Side-chain replacements in a minibinder against plastocyanin

The target was chloroplastic plastocyanin from Physcomitrium patens.

Target sequence: AATVKMGGDDGALGFYPKDISVAAGESVTFVNNKGFPHNVVFDEDAVPAGVKTEDINHEDYLNGPNESFSITFKTPGTYEFYCEPHQGAGMKGVVTVS

Starting binder sequence: NNKRPYDENLTYEDDVAFIEKDIAVNEKYVLENDVSDELKAGFALVKKQRPHFLKDKKFARLMYRVLTRVDEDDILLILKLIISMTLAWLAAQ

Computed backbone of the complex, before any changes:
Amino acid sequence: AATVKMGGDDGALGFYPKDISVAAGESVTFVNNKGFPHNVVFDEDAVPAGVKTEDINHEDYLNGPNESFSITFKTPGTYEFYCEPHQGAGMKGVVTVS
Amino acid sequence: NNKRPYDENLTYEDDVAFIEKDIAVNEKYVLENDVSDELKAGFALVKKQRPHFLKDKKFARLMYRVLTRVDEDDILLILKLIISMTLAWLAAQ
Repeated sequence: AATVKMGGDDGALGFYPKDISVAAGESVTFVNNKGFPHNVVFDEDAVPAGVKTEDINHEDYLNGPNESFSITFKTPGTYEFYCEPHQGAGMKGVVTVS
Repeated sequence: NNKRPYDENLTYEDDVAFIEKDIAVNEKYVLENDVSDELKAGFALVKKQRPHFLKDKKFARLMYRVLTRVDEDDILLILKLIISMTLAWLAAQ
């Protein structure tokens, strides 16, 4: 299992860490830190074959401090994600599932 | 579901009109309610930058998409999103 902050302690618009490794069947928990509102959306063109992003996206915004959600990854491979409102600032990351 | 339906077929002009309506609702809300100084300053920045960021067609489409995911009655969340996206847009310039 892994934990990712959404927004840096200084308010930077990013995921911390932005590169995450978990085993298949493990979860990643995304926790609102700073600079919210945030969400987590997966790039349809950058997930393993057969994975439907609609099954793992968290499109609803988290807008309070310390709010969190978890995503469980079953299929090995790489998964690229981003915060939709903050794409322009480069708020993105990668989960590697093995 | 109280979210506004996303329409992929809207024109750029329709995207802008959607955003301008939300900004107008936010302006009324800020004028009529006791919001924090931080939110007031953020919205002032939105108004200053509006003529600039709305010319960015990709950004306008993104803002439209983001705003459709929010319940239209959740005015504070809409306000925070518009402020935060304006800051992100400025940082990318």

All structures and outcomes below came from computational prediction, and none was measured.

1. The first mutant carried K80W in binder helix 4, where the lysine had rested against target P37. Versus the starting design, it was predicted to bind far worse. It could not be placed reliably on the target, so its contacts were unknown. A rigid indole may have fitted poorly where a flexible, charged chain had lain.

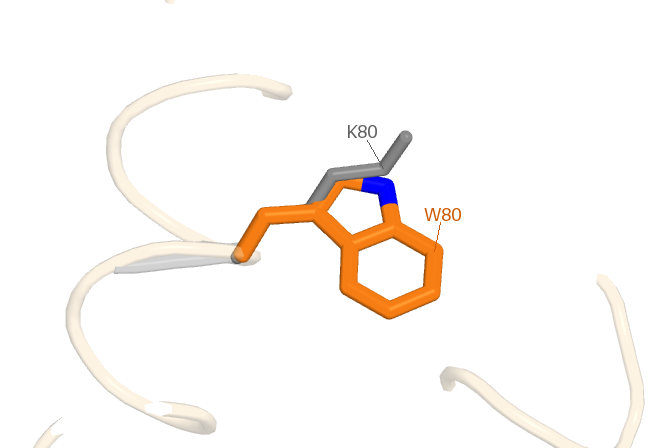
K80W, with the old binder laid onto the new pose, the old side chain gray and the new one orange; target residues, blue in close-ups, are too distant to appear. Each close-up shows one of several predicted models, with close polar atoms joined by dashes; a bond that most other predictions lack is treated as absent in the text.

2. R69K in helix 3 was paired with D73N in a binder loop. The arginine had lain against target E59 and Y61 and formed salt bridges with E59 and E84, while binder D73 had no stable contact. In a word, predicted binding was worse, and by a wide margin. No dependable binding geometry emerged, and the two replacements could not be judged separately.

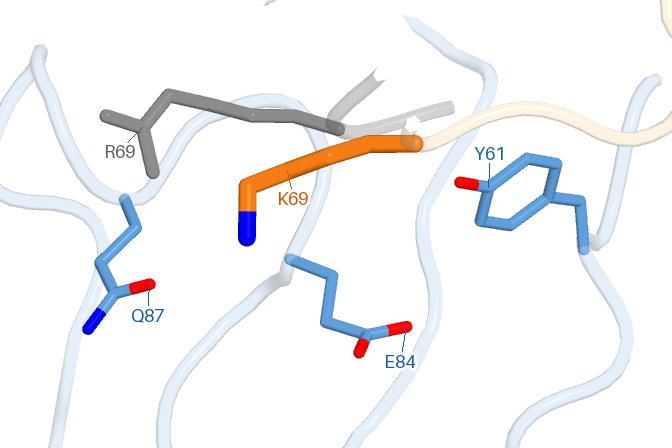
R69K, with the old binder laid onto the new pose, near target Y61, E84 and Q87.

3. A88Y enlarged a helix 4 alanine that had only grazed target L13, H86 and A89. For this binder, modelled association was strongly disfavored relative to the start. The tyrosine lay against target G88 and A89 and hydrogen-bonded to the G88 backbone. Contacts also appeared elsewhere, but binder R65 lost its salt bridge to target E84. Accommodating the ring may have shifted the binder unfavorably.

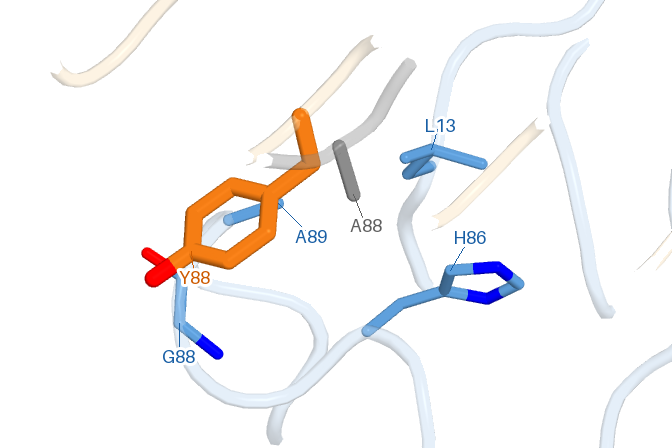
A88Y beside target L13, H86, G88 and A89.

4. L62H and R65Y in helix 3 came with S84T in helix 4. The leucine had touched target Q87, the arginine had paired with target E84, and the serine had hydrogen-bonded to target H86. Against the start, still the best design so far, predicted binding was far worse. The mutant had no trustworthy placement. Losing a positive charge near target E84 was one possible cause, though no replacement was isolated.

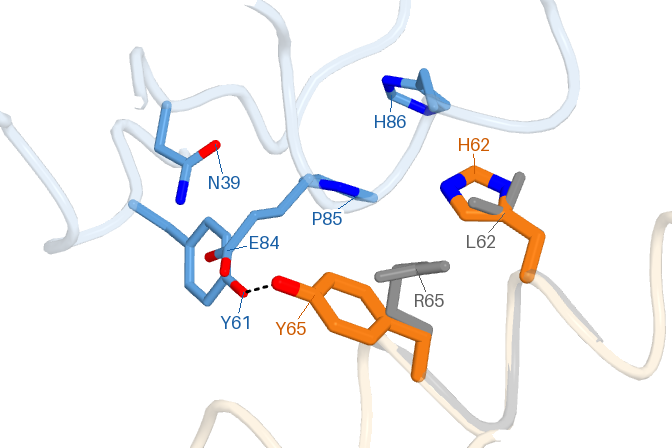
R65Y and L62H, with the old binder laid onto the new pose, near target N39, Y61, E84, P85 and H86.

5. This mutant combined V66T and R69K in helix 3 with I75P in helix 4. The valine had contacted target Y61, E84 and P85, with a backbone hydrogen bond to Y61; the arginine had bridged target E59 and E84; the isoleucine had no regular partner. The one-word prediction was better, and all three were carried forward. Binder K69 kept both salt bridges, T66 only brushed the target, and R65 lost target E84. Meanwhile, binder I83, S84 and L87 settled against target F36, and covering that aromatic ring may have supplied the gain. Since R69K was tolerated here, suspicion in the second mutant shifted toward D73N, without proof.

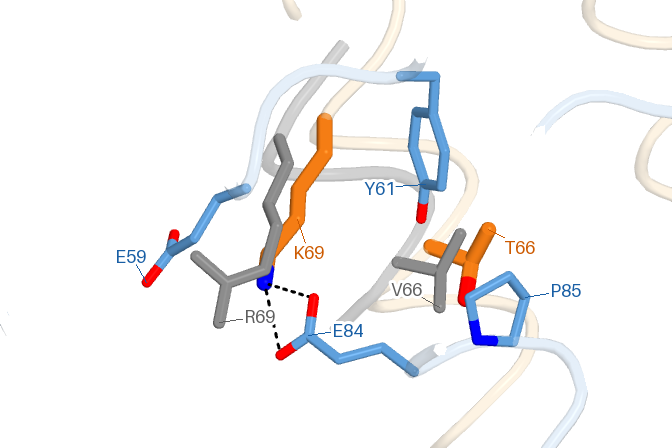
R69K and V66T beside target E59, Y61, E84 and P85.

6. P5D in a binder loop and D14E in helix 1 changed residues with no lasting target contact. Computed association was on par with the best design so far, and neither was kept. The new side chains also stayed clear of the interface, which probably explained the indifference.

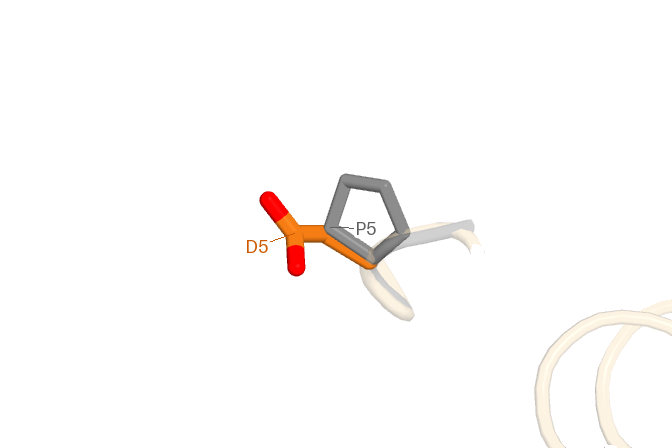
P5D, with no target residue near enough to draw.

7. L62W and M85S replaced a helix 3 leucine that had skimmed target E84, P85 and Q87, and a helix 4 methionine that had rested on target P85. Versus the best design so far, the mutant was predicted to bind far worse. The tryptophan hydrogen-bonded to the backbone of target E84, but the serine scarcely reached P85, and binder A88 left target A89. Lost nonpolar packing plausibly outweighed the new bond, although the tryptophan's bulk could also have hurt.

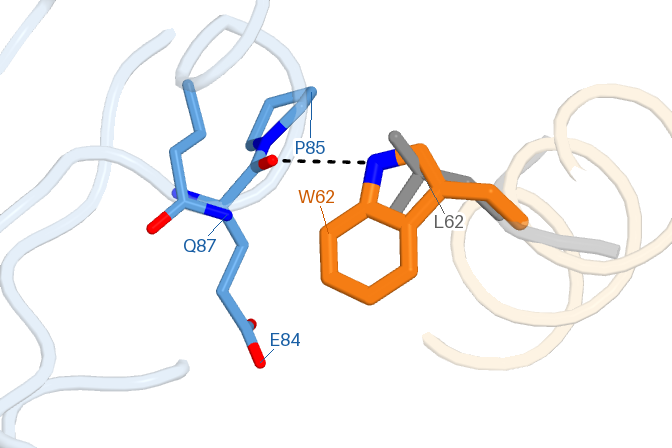
L62W beside target E84, P85 and Q87.

8. L62A shortened the same lightly engaged leucine, while S84H replaced the helix 4 serine that had touched target F36 and hydrogen-bonded to H86. Summed up briefly, expected binding was much worse. The histidine still bonded to target H86 but lay against P37 instead of F36, and binder I83 and L87 lost F36 too. A larger residue at binder position 84 may have pushed the helix off that ring, though L62A could have contributed.

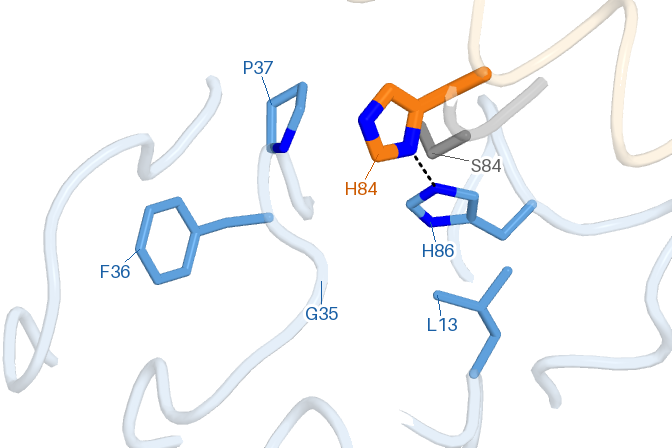
S84H among target L13, G35, F36, P37 and H86.

9. K69N removed the helix 3 charge that had paired with target E59 and E84, and A88V enlarged the helix 4 alanine lying on target H86 and A89. For this binder, predicted association was disfavored relative to the best design so far. The asparagine hydrogen-bonded to the backbone of target E59 and touched Y61. The valine added target G88, which binder A92 lost. A neutral amide was probably a poor substitute for a cation between two carboxylates, but its effect was not isolated.

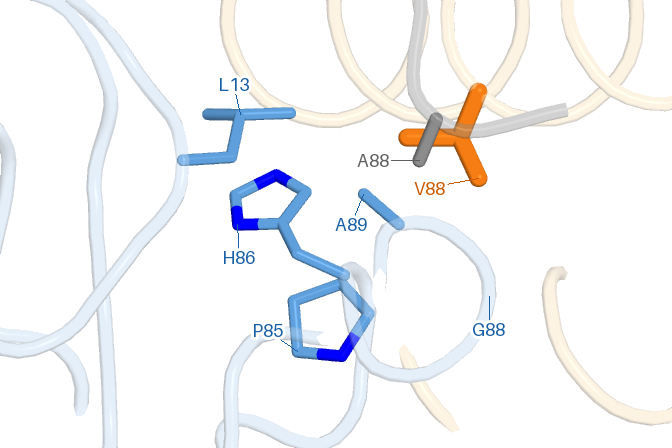
A88V among target L13, P85, H86, G88 and A89.

10. K3D reversed the charge of a binder loop residue that had paired with target D60. With it came L62I, at the lightly engaged helix 3 position, and A91F, where a helix 4 alanine had met target A89. Versus the best design so far, modelled binding was far worse. The aspartate had no stable partner, the isoleucine grazed target E84, and the phenylalanine lay on target L13. Binder A88 and A92 lost target A89 and G88, respectively. Either the missing salt bridge or the disturbed helix 4 packing could have been responsible.

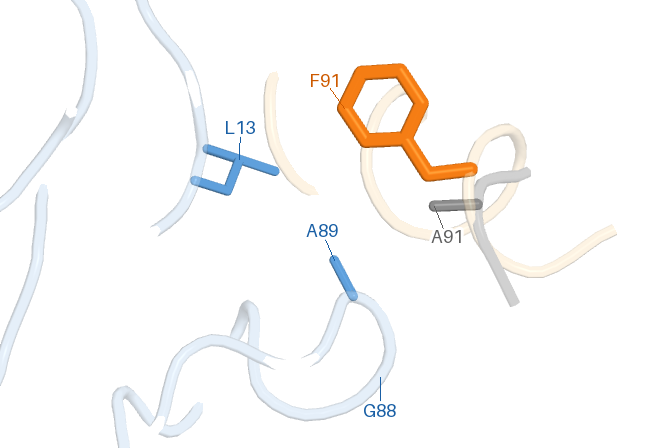
A91F beside target L13, G88 and A89.

11. T66V restored the helix 3 valine where threonine had only brushed target Y61 and P85, and A91Q replaced the helix 4 alanine on target A89. In a word, predicted binding was better, and this became the best design so far. The valine sat against target Y61 and P85 and regained its backbone hydrogen bond to Y61, which binder K69 now touched as well. The glutamine kept target A89. Valine's nonpolar branches likely suited the two rings better than a hydroxyl did, although the credit could not be divided between the replacements.

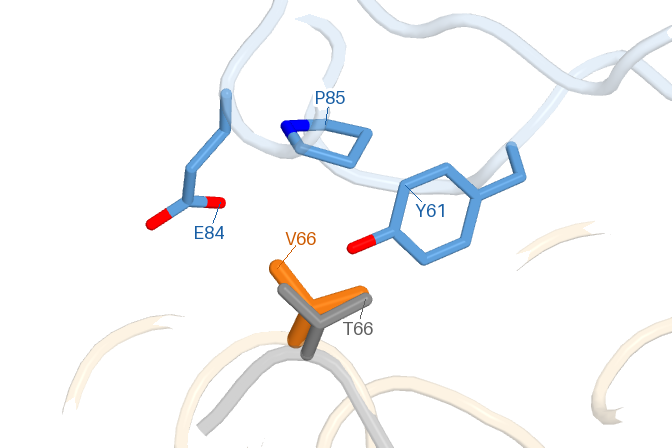
T66V beside target Y61, E84 and P85.

12. D37E in helix 2 accompanied L76F and L87I in helix 4. Of the old residues, only binder L87 had a steady contact, with target F36. Computed association was on par with the best design so far, which was retained. The isoleucine held target F36, the phenylalanine grazed target N63, and the glutamate found no partner. Target Y61 lost binder V66 and K69 but gained L77, so gains and losses may have balanced.

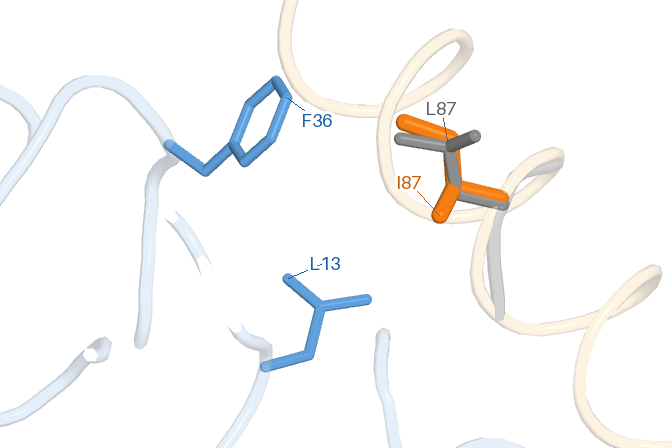
L87I, from the triple mutant, beside target L13 and F36.

13. L87I was then made alone, again replacing the leucine on target F36. Versus the best design so far, it was predicted to bind about equally well and was not kept. Isoleucine covered the same ring, suggesting that either aliphatic shape served there.

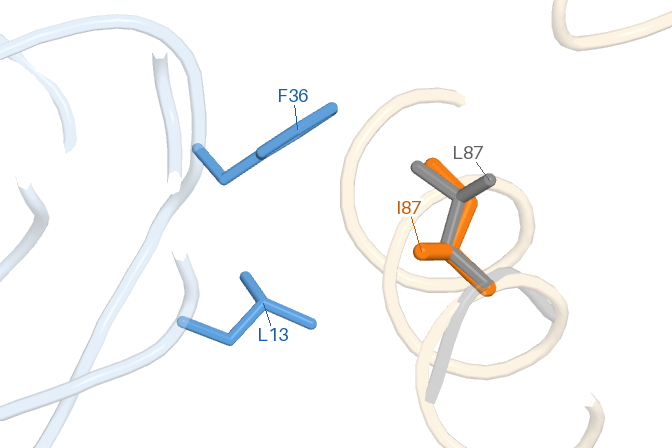
L87I alone beside target L13 and F36.

14. V25I changed a helix 1 residue with no regular target contact, and Q91L replaced the helix 4 glutamine resting on target A89. The short verdict on predicted binding was much worse. The isoleucine stayed out of contact, the leucine only skimmed target L13 and A89, and binder A88 and A92 lost target A89 and G88. The same losses had accompanied A91F, hinting that bulky hydrophobes at position 91 unseated this end of the helix. An effect of V25I on the binder's fold remained possible.

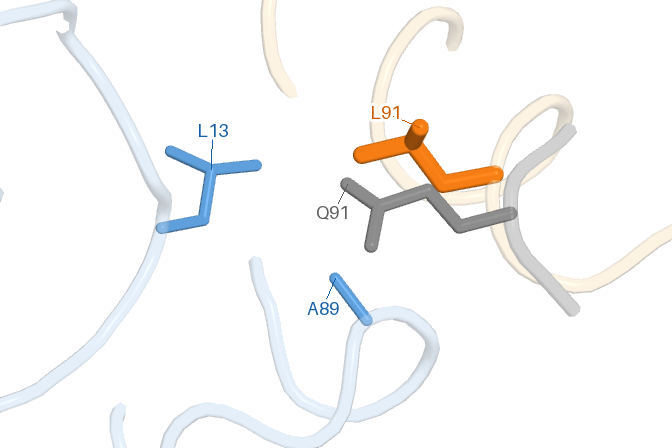
Q91L beside target L13 and A89.

15. V70A trimmed a valine, in the loop after helix 3, that had leaned on target Y61. For this binder, modelled association was slightly favored over the best design so far, and the replacement was kept. The alanine hardly reached target Y61, but binder L77 now packed there, while binder V66 shifted its packing from target Y61 to E84. The smaller residue may have let its neighbors settle differently around the tyrosine.

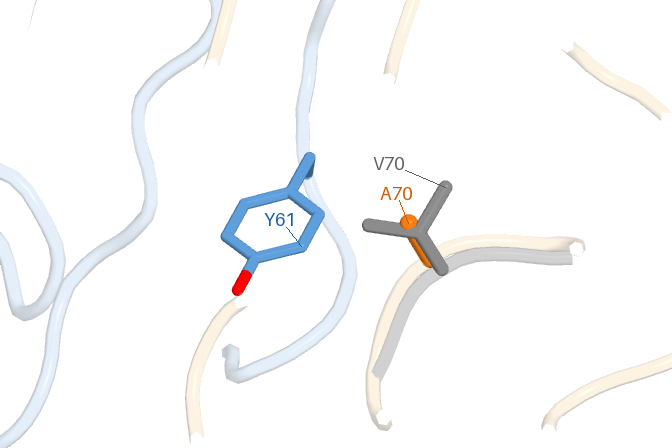
V70A beside target Y61.

That last mutant was the best overall. It differed from the start by R69K, V70A, I75P and A91Q, had a confidently modelled interface, and was predicted to bind far better.

Final binder sequence: NNKRPYDENLTYEDDVAFIEKDIAVNEKYVLENDVSDELKAGFALVKKQRPHFLKDKKFARLMYRVLTKADEDDPLLILKLIISMTLAWLQAQ

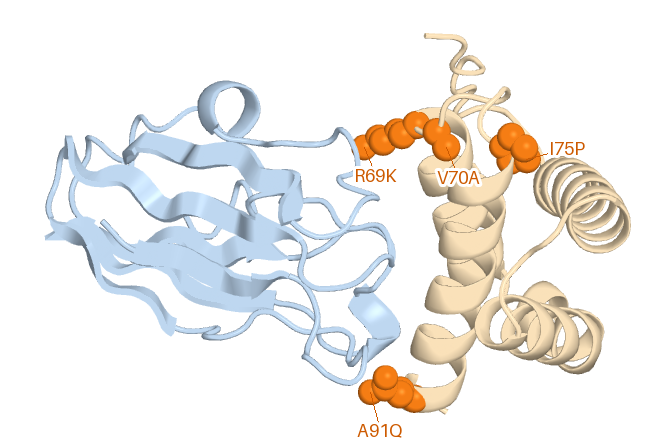
The final complex, with the target pale blue, the binder pale orange and side chains that differ from the start as orange spheres.

The predictions favored positive charges facing the target's acidic residues: binder K3 at target D60, binder R65 at target E84, and binder K69 between target E59 and E84. Beside these, they favored nonpolar packing from binder V66, L77, L81 and M85 across the target's P37, Y61 and P85, with a small alanine at binder position 70.

Along helix 4, the favored design used K80 to lie on target P37 and bond to the G35 backbone. It covered target F36 with I83 and either leucine or isoleucine at 87, and used a small S84 to hydrogen-bond to target H86. Alanines at binder positions 88 and 92 sat close against the target's G88–A89 helix, with glutamine accepted at 91.

The predictions most clearly disfavored tryptophan at binder position 80 and tyrosine at 88, each tested alone. Evidence from combined replacements also argued against bulky hydrophobes at 91, enlarging S84, shortening M85, and removing the charges at 3, 65, 69 or 73. Every mutant that replaced binder L62 also fared poorly, though always with other changes present.